Biochemist: The target is a Streptomyces prevent-host-death family antitoxin: MPNDALRDPSEHLRLHWGEVLADAAHRGVHREVTRNDRVVAVFVPPDWYATARRTHPAPQPQSWTSRAGREDLTRVLDAVEYEGAHATITRYGRPAAAVVPTAWYESATAASRSDDDSRS

The starting antibody Fv is: VH: EVQLVESGGGVVQPGRSLRLSCAASGFTFSRYAMHWVRQAPGKGLEWVAVIFFLRNSKYYADSVKGRFTISRDNSKSTLYLQMNNLRAEDTAVYYCARPGIIRIGGYPFYLGAFSYWGQGTLVTVSS VL: QSVLTQPPSVSAAPGQKVTISCSGSSSKIGNFLMSWYQQLPGTAPKLLIYDNNKRASGIPDRFSGSKSGTSATLGITGLQTGDEADYYCGTYDFISNTYVFGGGTKLTVL

Here is the predicted structure of the unmutated complex.
């Protein structure tokens, strides 16, 4: 859930890439990514991202394989931070994570324990 | 019950400053994005600014960038709009507004819409 | 200036149906989710419709919304004199984190 997001520098993600992707794909982990202590992107679960896009329009995400995304993480993060791009990271042809701009993430994300306005 | 109450409006001369407040109750203020929307007399609605809760990120309409500052004090459940270098075209009723929330697949998201509005406070910028 | 264009006014007799259009100047409006607001004289706006076609809580089913391409439509059936108000479309741009309203439509019930 967004209020429980991890926060890690980009080098940590590169070093622990398989765990980062597994956390997103299988454990529902949201992860803010930092460069120089500044949050520049959010890695999000692919099912959360697909759901969010149904009500929060976003540009067509760039598709990256797991290997290419790890090897060129700087380029992925630059596209997200400076160009406002969205990215998906795939493993074995399946979504493992999405990488989204912090501004878009913040504008879509309501507090996980808000009870005020749910429509049943 | 959600309530939003604006205050701080008045008559000011061009070039001067004014600060608006919006007192919030009936919800956990610190957990919501908050907005200002204005309406010039006899005219339509114009969105002014937003402040988000996670990182206090702020976004503004082009018409007010560099002159207005949105802020919040979560301990007082109060939203603010600092308006500097006021112009005649800033004359309007100013509303604070809060987005609604919808749950989809168990995930909470903001509506792209304002479910709650205050009654507004009038700012008149006149020589 | 509004990038969402609404007719300045519409009118219809009590009991009739009226539609109010909201058209974007950009093809991007096709991807955005439209909302509609009612503003009765001397009051704050009230949300009627969100996400193109979903009614806000407490809004009667004679209010409806639809969207096709770059155009959105608010429909009101069974018009009542109490429906005489200004109506605004609006949409949030999740890329720029700005919101835009249409110019508004004055509904007169004759």
């Amino acid at each position: 859930m967004p209020n429980d997001a991890l926060r890690d520098p980009s080098e940590h993600l590169r070093l622990h890439w398989g765990e980062v992707l597994a956390d997103a794909a299988h454990r529902g982990v949201h992860r803010e990514v930092t460069r120089n202590d500044r949050v520049v992107a959010v890695f999000v679960p692919p099912d959360w991202y697909a759901t969010a896009r149904r009500t929060h329009p976003a540009p067509q995400p760039q598709s990256w394989t797991s290997r290419a995304g790890r090897e060129d993480l700087t380029r992925v993060l630059d596209a997200v931070e400076y160009e406002g791009a969205h990215a998906t990271i795939t493993r074995y042809g399946r979504p493992a994570a999405a990488v989204v701009p912090t501004a878009w993430y913040e504008s879509a994300t309501a507090a996980s324990r808000s009870d005020d306005d749910s429509r049943s | 019950e959600v309530q939003l109450v604006e205050s701080g409006g008045g008559v000011v001369q061009p070039g001067r400053s004014l600060r608006l407040s919006c007192a919030a109750s009936g919800f956990t203020f610190s957990r919501y994005a908050m907005h200002w929307v204005r309406q010039a007399p006899g005219k339509g609605l114009e969105w002014v600014a937003v402040i988000f809760f996670l990182r206090n990120s702020k976004y503004y309409a082009d018409s007010v960038k560099g002159r207005f500052t949105i802020s919040r004090d979560n301990s007082k459940s109060t939203l603010y709009l600092q308006m500097n270098n006021l112009r005649a075209e800033d004359t309007a009723v100013y509303y604070c507004a809060r987005p609604g929330i919808i749950r989809i697949g168990g995930y909470p998201f903001y509506l792209g819409a304002f479910s709650y509005w205050g009654q507004g406070t009038l700012v008149t910028v006149s020589s | 200036q509004s990038v969402l264009t609404q007719p300045p006014s519409v009118s219809a007799a009590p009991g009739q149906k009226v539609t109010i259009s909201c058209s974007g100047s950009s093809s991007k409006i096709g991807n955005f989710l439209m909302s509609w607001y009612q503003q009765l004289p001397g009051t704050a706006p009230k949300l009627l419709i969100y996400d193109n076609n979903k009614r806000a809580s407490g809004i009667p089913d004679r209010f409806s919304g639809s969207k096709s391409g770059t155009s959105a439509t608010l429909g009101i059936t069974g018009l009542q004199t109490g429906d005489e108000a200004d109506y605004y479309c609006g949409t949030y741009d999740f890329i720029s984190n700005t919101y835009v309203f249409g110019g508004g439509t004055k509904l007169t019930v004759l």

Where do they meet?

Structural biologist: Mainly at the target's helix around Trp48, the loop at His56, and the stretch from Ala103 into its polar tail. These structures and binding changes are computed predictions, not observations. Antibody residues, numbered sequentially along each chain, are marked heavy or light; all others are the target's.

Biochemist: Would you expect lysine in place of heavy Ile104, with serine in place of light Asn97, to destabilise the complex?

Structural biologist: Yes, the prediction is a large destabilisation. The CDR-H3 isoleucine lies against Thr51 and Thr55; lysine keeps only Thr55. In CDR-L3, the shorter serine loses asparagine's hydrogen bond to the Ala103 backbone. The antibody shifts, and either substitution could be responsible.

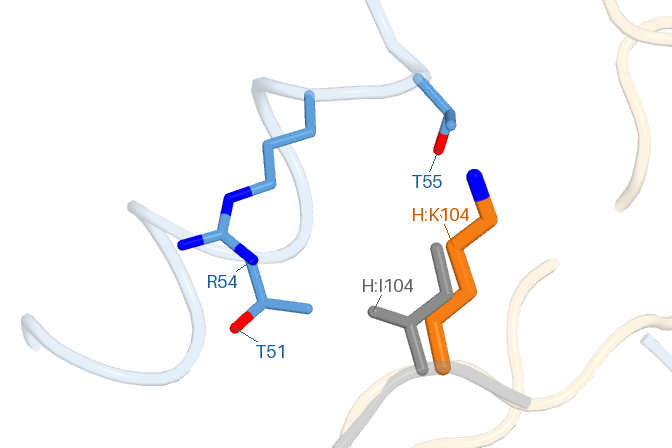
Lysine in place of heavy Ile104 near Thr51 and Thr55, with old side chains gray, new ones orange and target residues blue. Here and below, any dashes link polar atoms that lie close in one sampled model; the text follows the consensus of the predictions, so the two can differ.

Biochemist: Is it a weaker binder with isoleucine in place of heavy Leu54, threonine for heavy Arg55, glutamate for heavy Phe109 and leucine for light Phe94?

Structural biologist: Yes, predicted to be far weaker. No reliable pose emerges, so the new contacts are unknown. My suspect is CDR-H3's heavy Phe109, which nestles among Trp48, Thr51, Ala52, His56 and Ala108, where burying a charge should be costly.

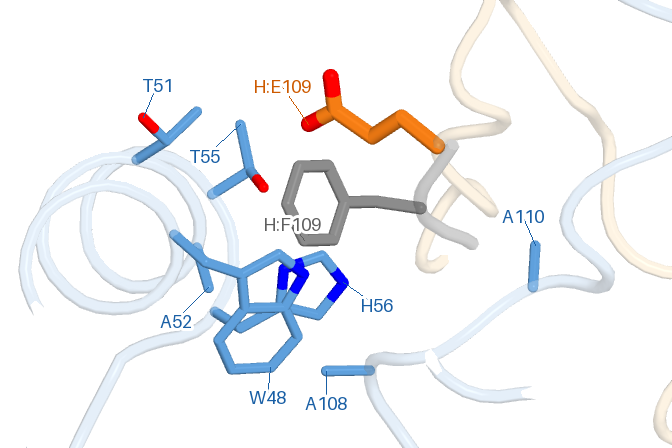
Glutamate in place of heavy Phe109, laid onto the parent pose beside Trp48, Ala52 and Ala108.

Biochemist: Would aspartate in place of heavy Arg103, with leucine for light Ile95, hurt the grip?

Structural biologist: Yes, modelled binding weakens greatly. Arginine's hydrogen bond to the Ser112 backbone gives way to a salt bridge with Arg113, while light position 95 makes no lasting contact either way. These contacts don't explain such a drop.

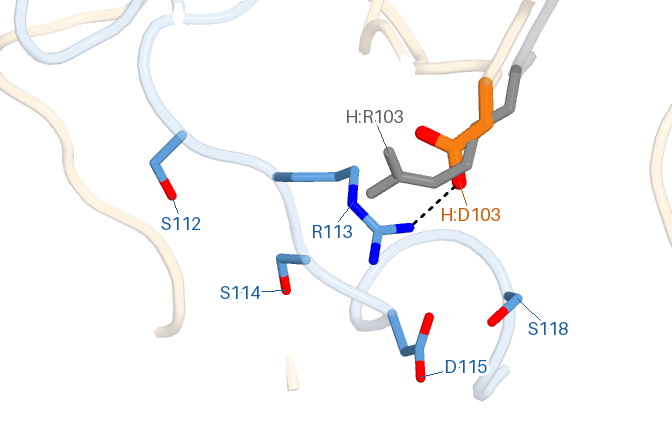
Aspartate in place of heavy Arg103, near Ser112 and Arg113.

Biochemist: Would arginine in place of heavy Phe53, with threonine for heavy Pro108, tighten or loosen the grip?

Structural biologist: Tighten it, by prediction. Both old residues simply rest against the tail. The CDR-H2 arginine still touches Ala111 and hydrogen-bonds to the Ala110 backbone. Threonine has the amide hydrogen proline lacks, and bonds backbone to backbone with Ala110. Satisfying exposed backbone plausibly helps. This mutant becomes the parent sequence.

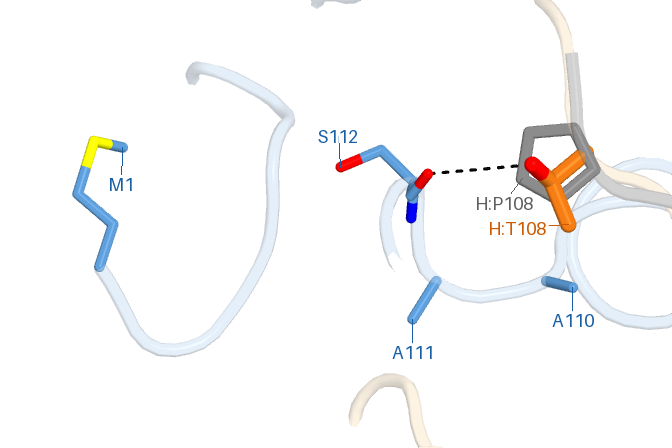
Threonine in place of heavy Pro108, beside Ala110 and Ser112.

Biochemist: Characterise the outcome of four heavy substitutions: aspartate in place of Arg31, leucine for Ile104, phenylalanine for Tyr110 and proline for Gly112 in that chain.

Structural biologist: Improved predicted binding. In CDR-H1, arginine pairs with Asp115 but sits near the like-charged Arg113; aspartate bridges to Arg113 instead. Leucine keeps Thr51 and trades Thr55 for Arg54. Phenylalanine preserves tyrosine's contacts, including backbone bonds to His56 and Ala108, and proline grazes Thr55 and His56. Heavy Thr108 loses its backbone bond. Relieved repulsion may help, but no substitution is isolated. All four enter the parent sequence.

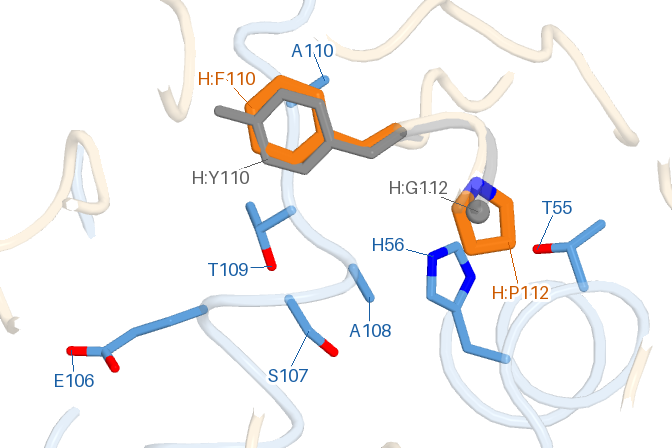
Phenylalanine in place of heavy Tyr110 and proline in place of heavy Gly112, near His56 and Ala108.

Biochemist: Would swapping to glycine in place of heavy Ser57 and isoleucine for light Leu33 improve our hit?

Structural biologist: No, it's a lateral change in the predictions. Glycine gives up serine's hydrogen bond to Glu106, and the CDR-L1 isoleucine keeps Pro57 but loses Thr55. Both lost contacts appear dispensable. The parent sequence stays.

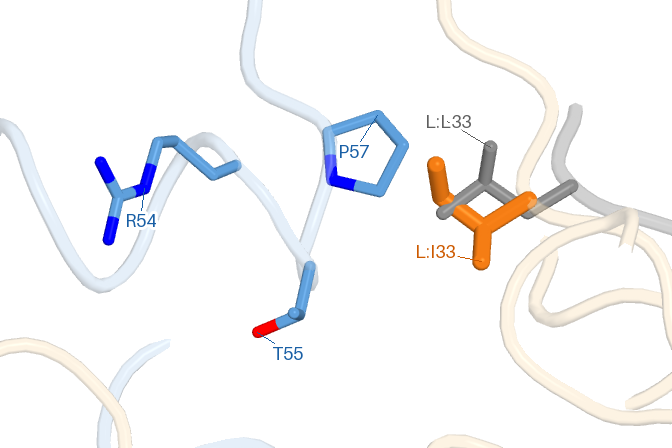
Isoleucine in place of light Leu33, near Thr55 and Pro57.

Biochemist: Would isoleucine in place of heavy Phe27, phenylalanine for heavy Tyr32, isoleucine for heavy Arg103 and tyrosine for heavy Phe110 destabilise the complex?

Structural biologist: No, computed stability stays about the same, so the parent sequence stands. The first two positions lose only glancing contacts with the tail. Arginine's bond to the Ser114 backbone disappears, suggesting it is optional. Tyrosine reproduces phenylalanine's contacts, so either ring seems suitable.

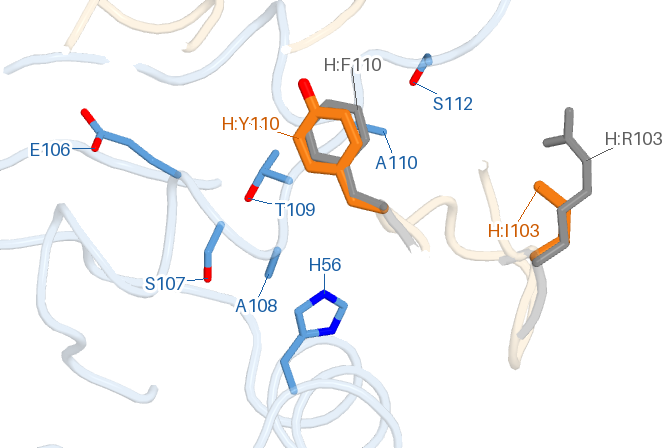
Tyrosine in place of heavy Phe110 and isoleucine in place of heavy Arg103, with Ala108, Ala110 and Ser112.

Biochemist: Is binding weaker with glycine in place of heavy Leu54, threonine for heavy Gly100, phenylalanine for heavy Arg103 and glutamine for heavy Thr108?

Structural biologist: Yes, much weaker in the model. Glycine abandons leucine's packing against Tyr105 and Glu106, and the new threonine and phenylalanine find no stable partner. Glutamine leans on Ala110, but the pose moves and heavy Asp31 loses its salt bridge. The damage may be shared.

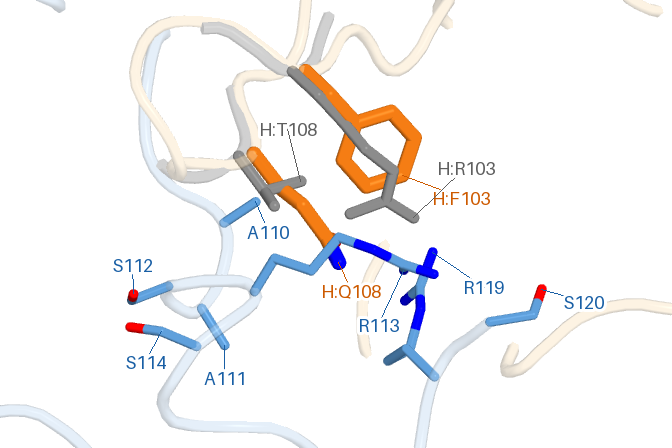
Glutamine in place of heavy Thr108 and phenylalanine in place of heavy Arg103, along Ala110 to Ser114.

Biochemist: Would arginine in place of heavy Tyr107, with isoleucine for heavy Phe109, hurt the grip?

Structural biologist: Yes, predicted binding falls sharply, and no trustworthy pose remains. In the parent sequence, tyrosine hydrogen-bonds to Asp47, and both rings press against Trp48 and Thr51. Removing them together probably strips the anchor from that helix.

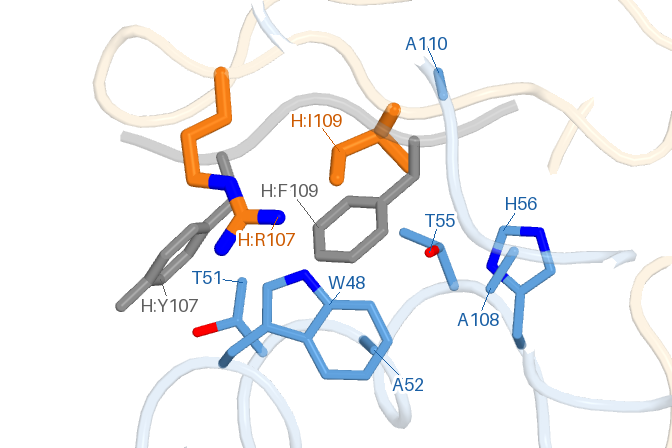
Isoleucine in place of heavy Phe109 and arginine in place of heavy Tyr107, laid onto the parent pose near Trp48 and Thr51.

Biochemist: Would isoleucine in place of heavy Phe109, phenylalanine for heavy Tyr116, threonine for light Phe94 and tyrosine for light Asn97 tighten or loosen it?

Structural biologist: Loosen it, the model says. Isoleucine retains Trp48 and Ala52 but misses Thr51 and Ala108, suggesting it underfills the site. Heavy position 116 loses faint tail contacts. Threonine adds a bond to the Pro57 backbone, while tyrosine trades the Ala103 hydrogen bond for packing against Trp104. Those gains apparently don't compensate.

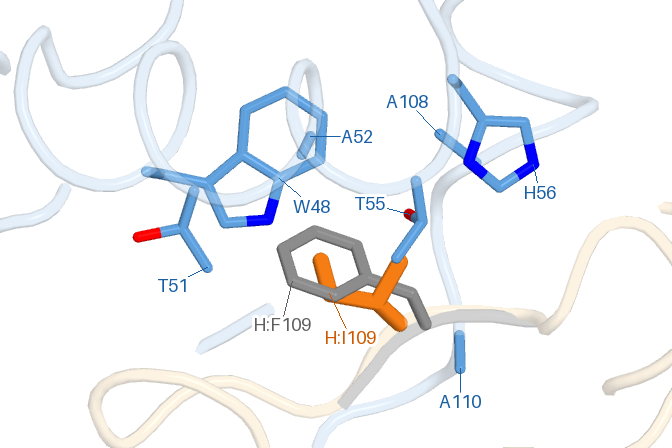
Isoleucine in place of heavy Phe109, among Trp48, Thr51, Ala52 and Ala108.

Biochemist: Characterise isoleucine in place of heavy Asp31, lysine for heavy Arg98, phenylalanine for heavy Gly100 and threonine for light Phe94.

Structural biologist: Severely impaired predicted binding. Isoleucine cannot pair with Arg113, lysine bridges to Asp117 where arginine held Asp116, and the bulky phenylalanine meets Asp117 and Ser118. Threonine loses the ring's contacts with His56 and Pro57. Disturbed charge pairing along the tail is a plausible cause.

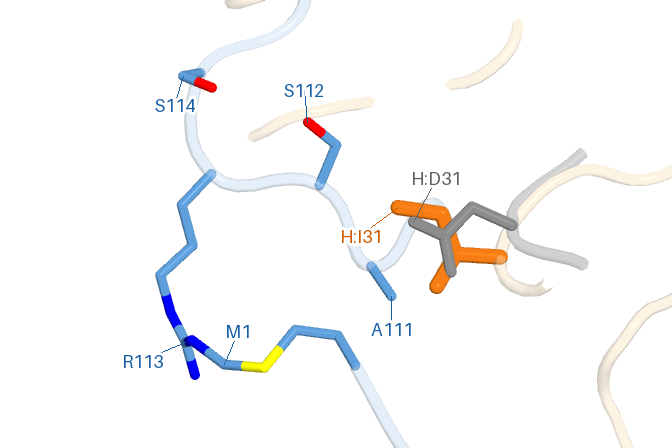
Isoleucine in place of heavy Asp31, near Ala111, Ser112 and Arg113.

Biochemist: Would swapping to arginine in place of both heavy Gly26 and heavy Tyr107, serine for light Asn31 and alanine for light Phe94 improve our hit?

Structural biologist: No, a predicted setback. Heavy position 26 and light position 31 scarcely engage the target before or after. Heavy Arg107 forms a salt bridge with Asp47 and keeps Trp48 but loses Thr51, and alanine gives up the packing on His56 and Pro57. The new charge pair seemingly cannot offset the lost rings.

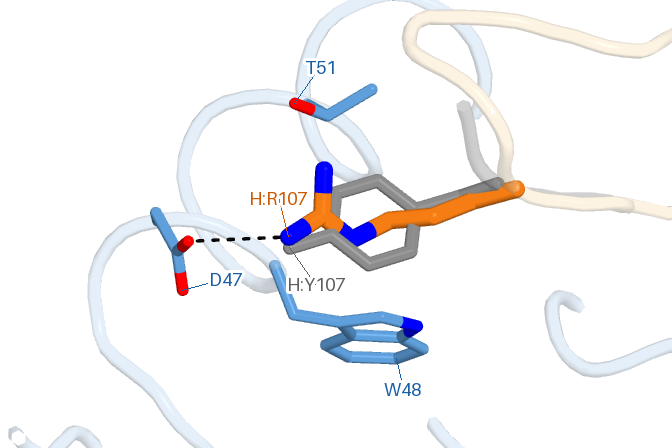
Arginine in place of heavy Tyr107, beside Asp47, Trp48 and Thr51.

Biochemist: Would you expect threonine in place of light Tyr92, with glutamine for light Phe94, to destabilise the complex?

Structural biologist: No, modelled stability holds, and the parent sequence is kept. Threonine loses tyrosine's contact with Ser107; glutamine keeps Pro57 but not His56. Neither CDR-L3 ring looks essential, which points toward the other substitutions in the earlier mutants lacking light Phe94.

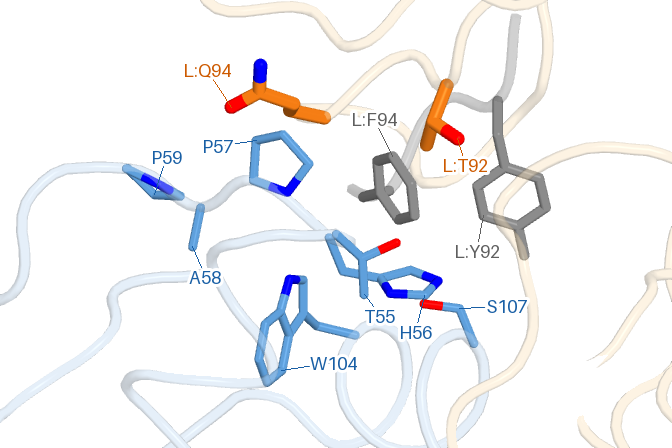
Glutamine in place of light Phe94 and threonine in place of light Tyr92, near Pro57 and Ser107.

Biochemist: Is it a weaker binder with aspartate in place of heavy Thr28, glutamate for heavy Tyr32, glycine for heavy Ile101 and tyrosine for light Leu33?

Structural biologist: Yes, weaker by prediction. Glycine loses isoleucine's packing against Ser114 and Asp116, and its backbone bond moves from Asp116 to Ser118. Tyrosine keeps Thr55 but loses Pro57. Neither acid finds a firm partner, and the tail's aspartates may repel them.

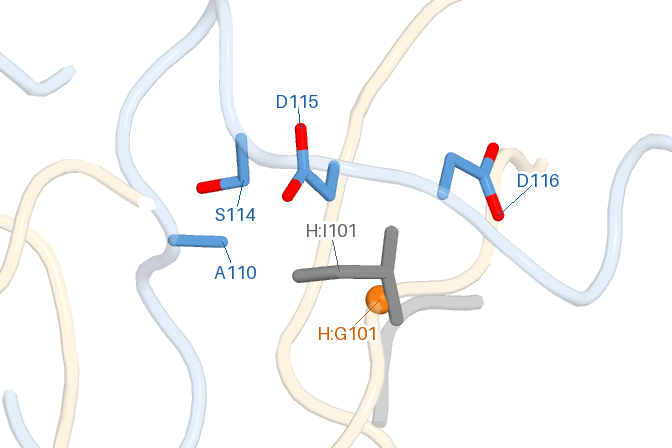
Glycine in place of heavy Ile101, near Ser114 and Asp116.

Biochemist: Which design is best overall?

Structural biologist: The one carrying heavy Asp31, Arg53, Leu104, Thr108, Phe110 and Pro112. It has a confidently modelled interface and far better predicted binding than the start: VH: EVQLVESGGGVVQPGRSLRLSCAASGFTFSDYAMHWVRQAPGKGLEWVAVIFRLRNSKYYADSVKGRFTISRDNSKSTLYLQMNNLRAEDTAVYYCARPGIIRLGGYTFFLPAFSYWGQGTLVTVSS VL: QSVLTQPPSVSAAPGQKVTISCSGSSSKIGNFLMSWYQQLPGTAPKLLIYDNNKRASGIPDRFSGSKSGTSATLGITGLQTGDEADYYCGTYDFISNTYVFGGGTKLTVL

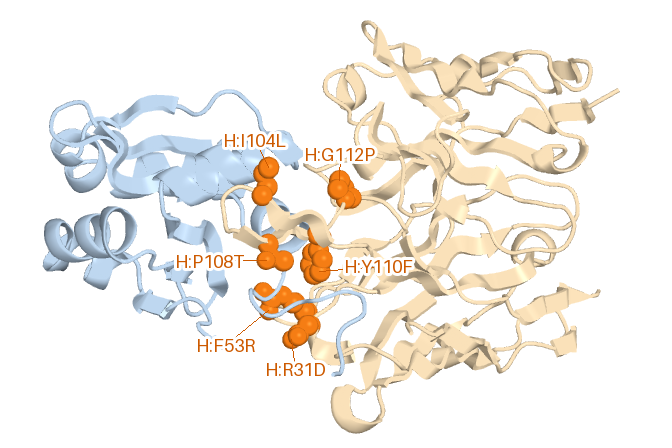
The final complex, with the target pale blue, the binder pale orange and side chains differing from the start as orange spheres.

Biochemist: What does this target want from a binder?

Structural biologist: Substitutions came in groups, so individual roles are inferred. The predictions favor aromatic rings at heavy 107 and 109 against the Trp48 helix, with leucine at heavy 104 alongside. Heavy 110 takes phenylalanine or tyrosine, its backbone bonding to His56 and Ala108. Along the tail, they favor heavy Arg53 for backbone hydrogen bonding, heavy Asp31 opposite Arg113, heavy Arg98 opposite Asp116, and heavy Ile101 for packing. Heavy 57 and light 33, 92 and 94 tolerate some change.

They argue against shrinking or charging the two anchoring rings, stripping heavy Leu54 or Ile101 to glycine, enlarging heavy Gly100, and adding acids indiscriminately near the tail. A new salt bridge does not guarantee better predicted binding.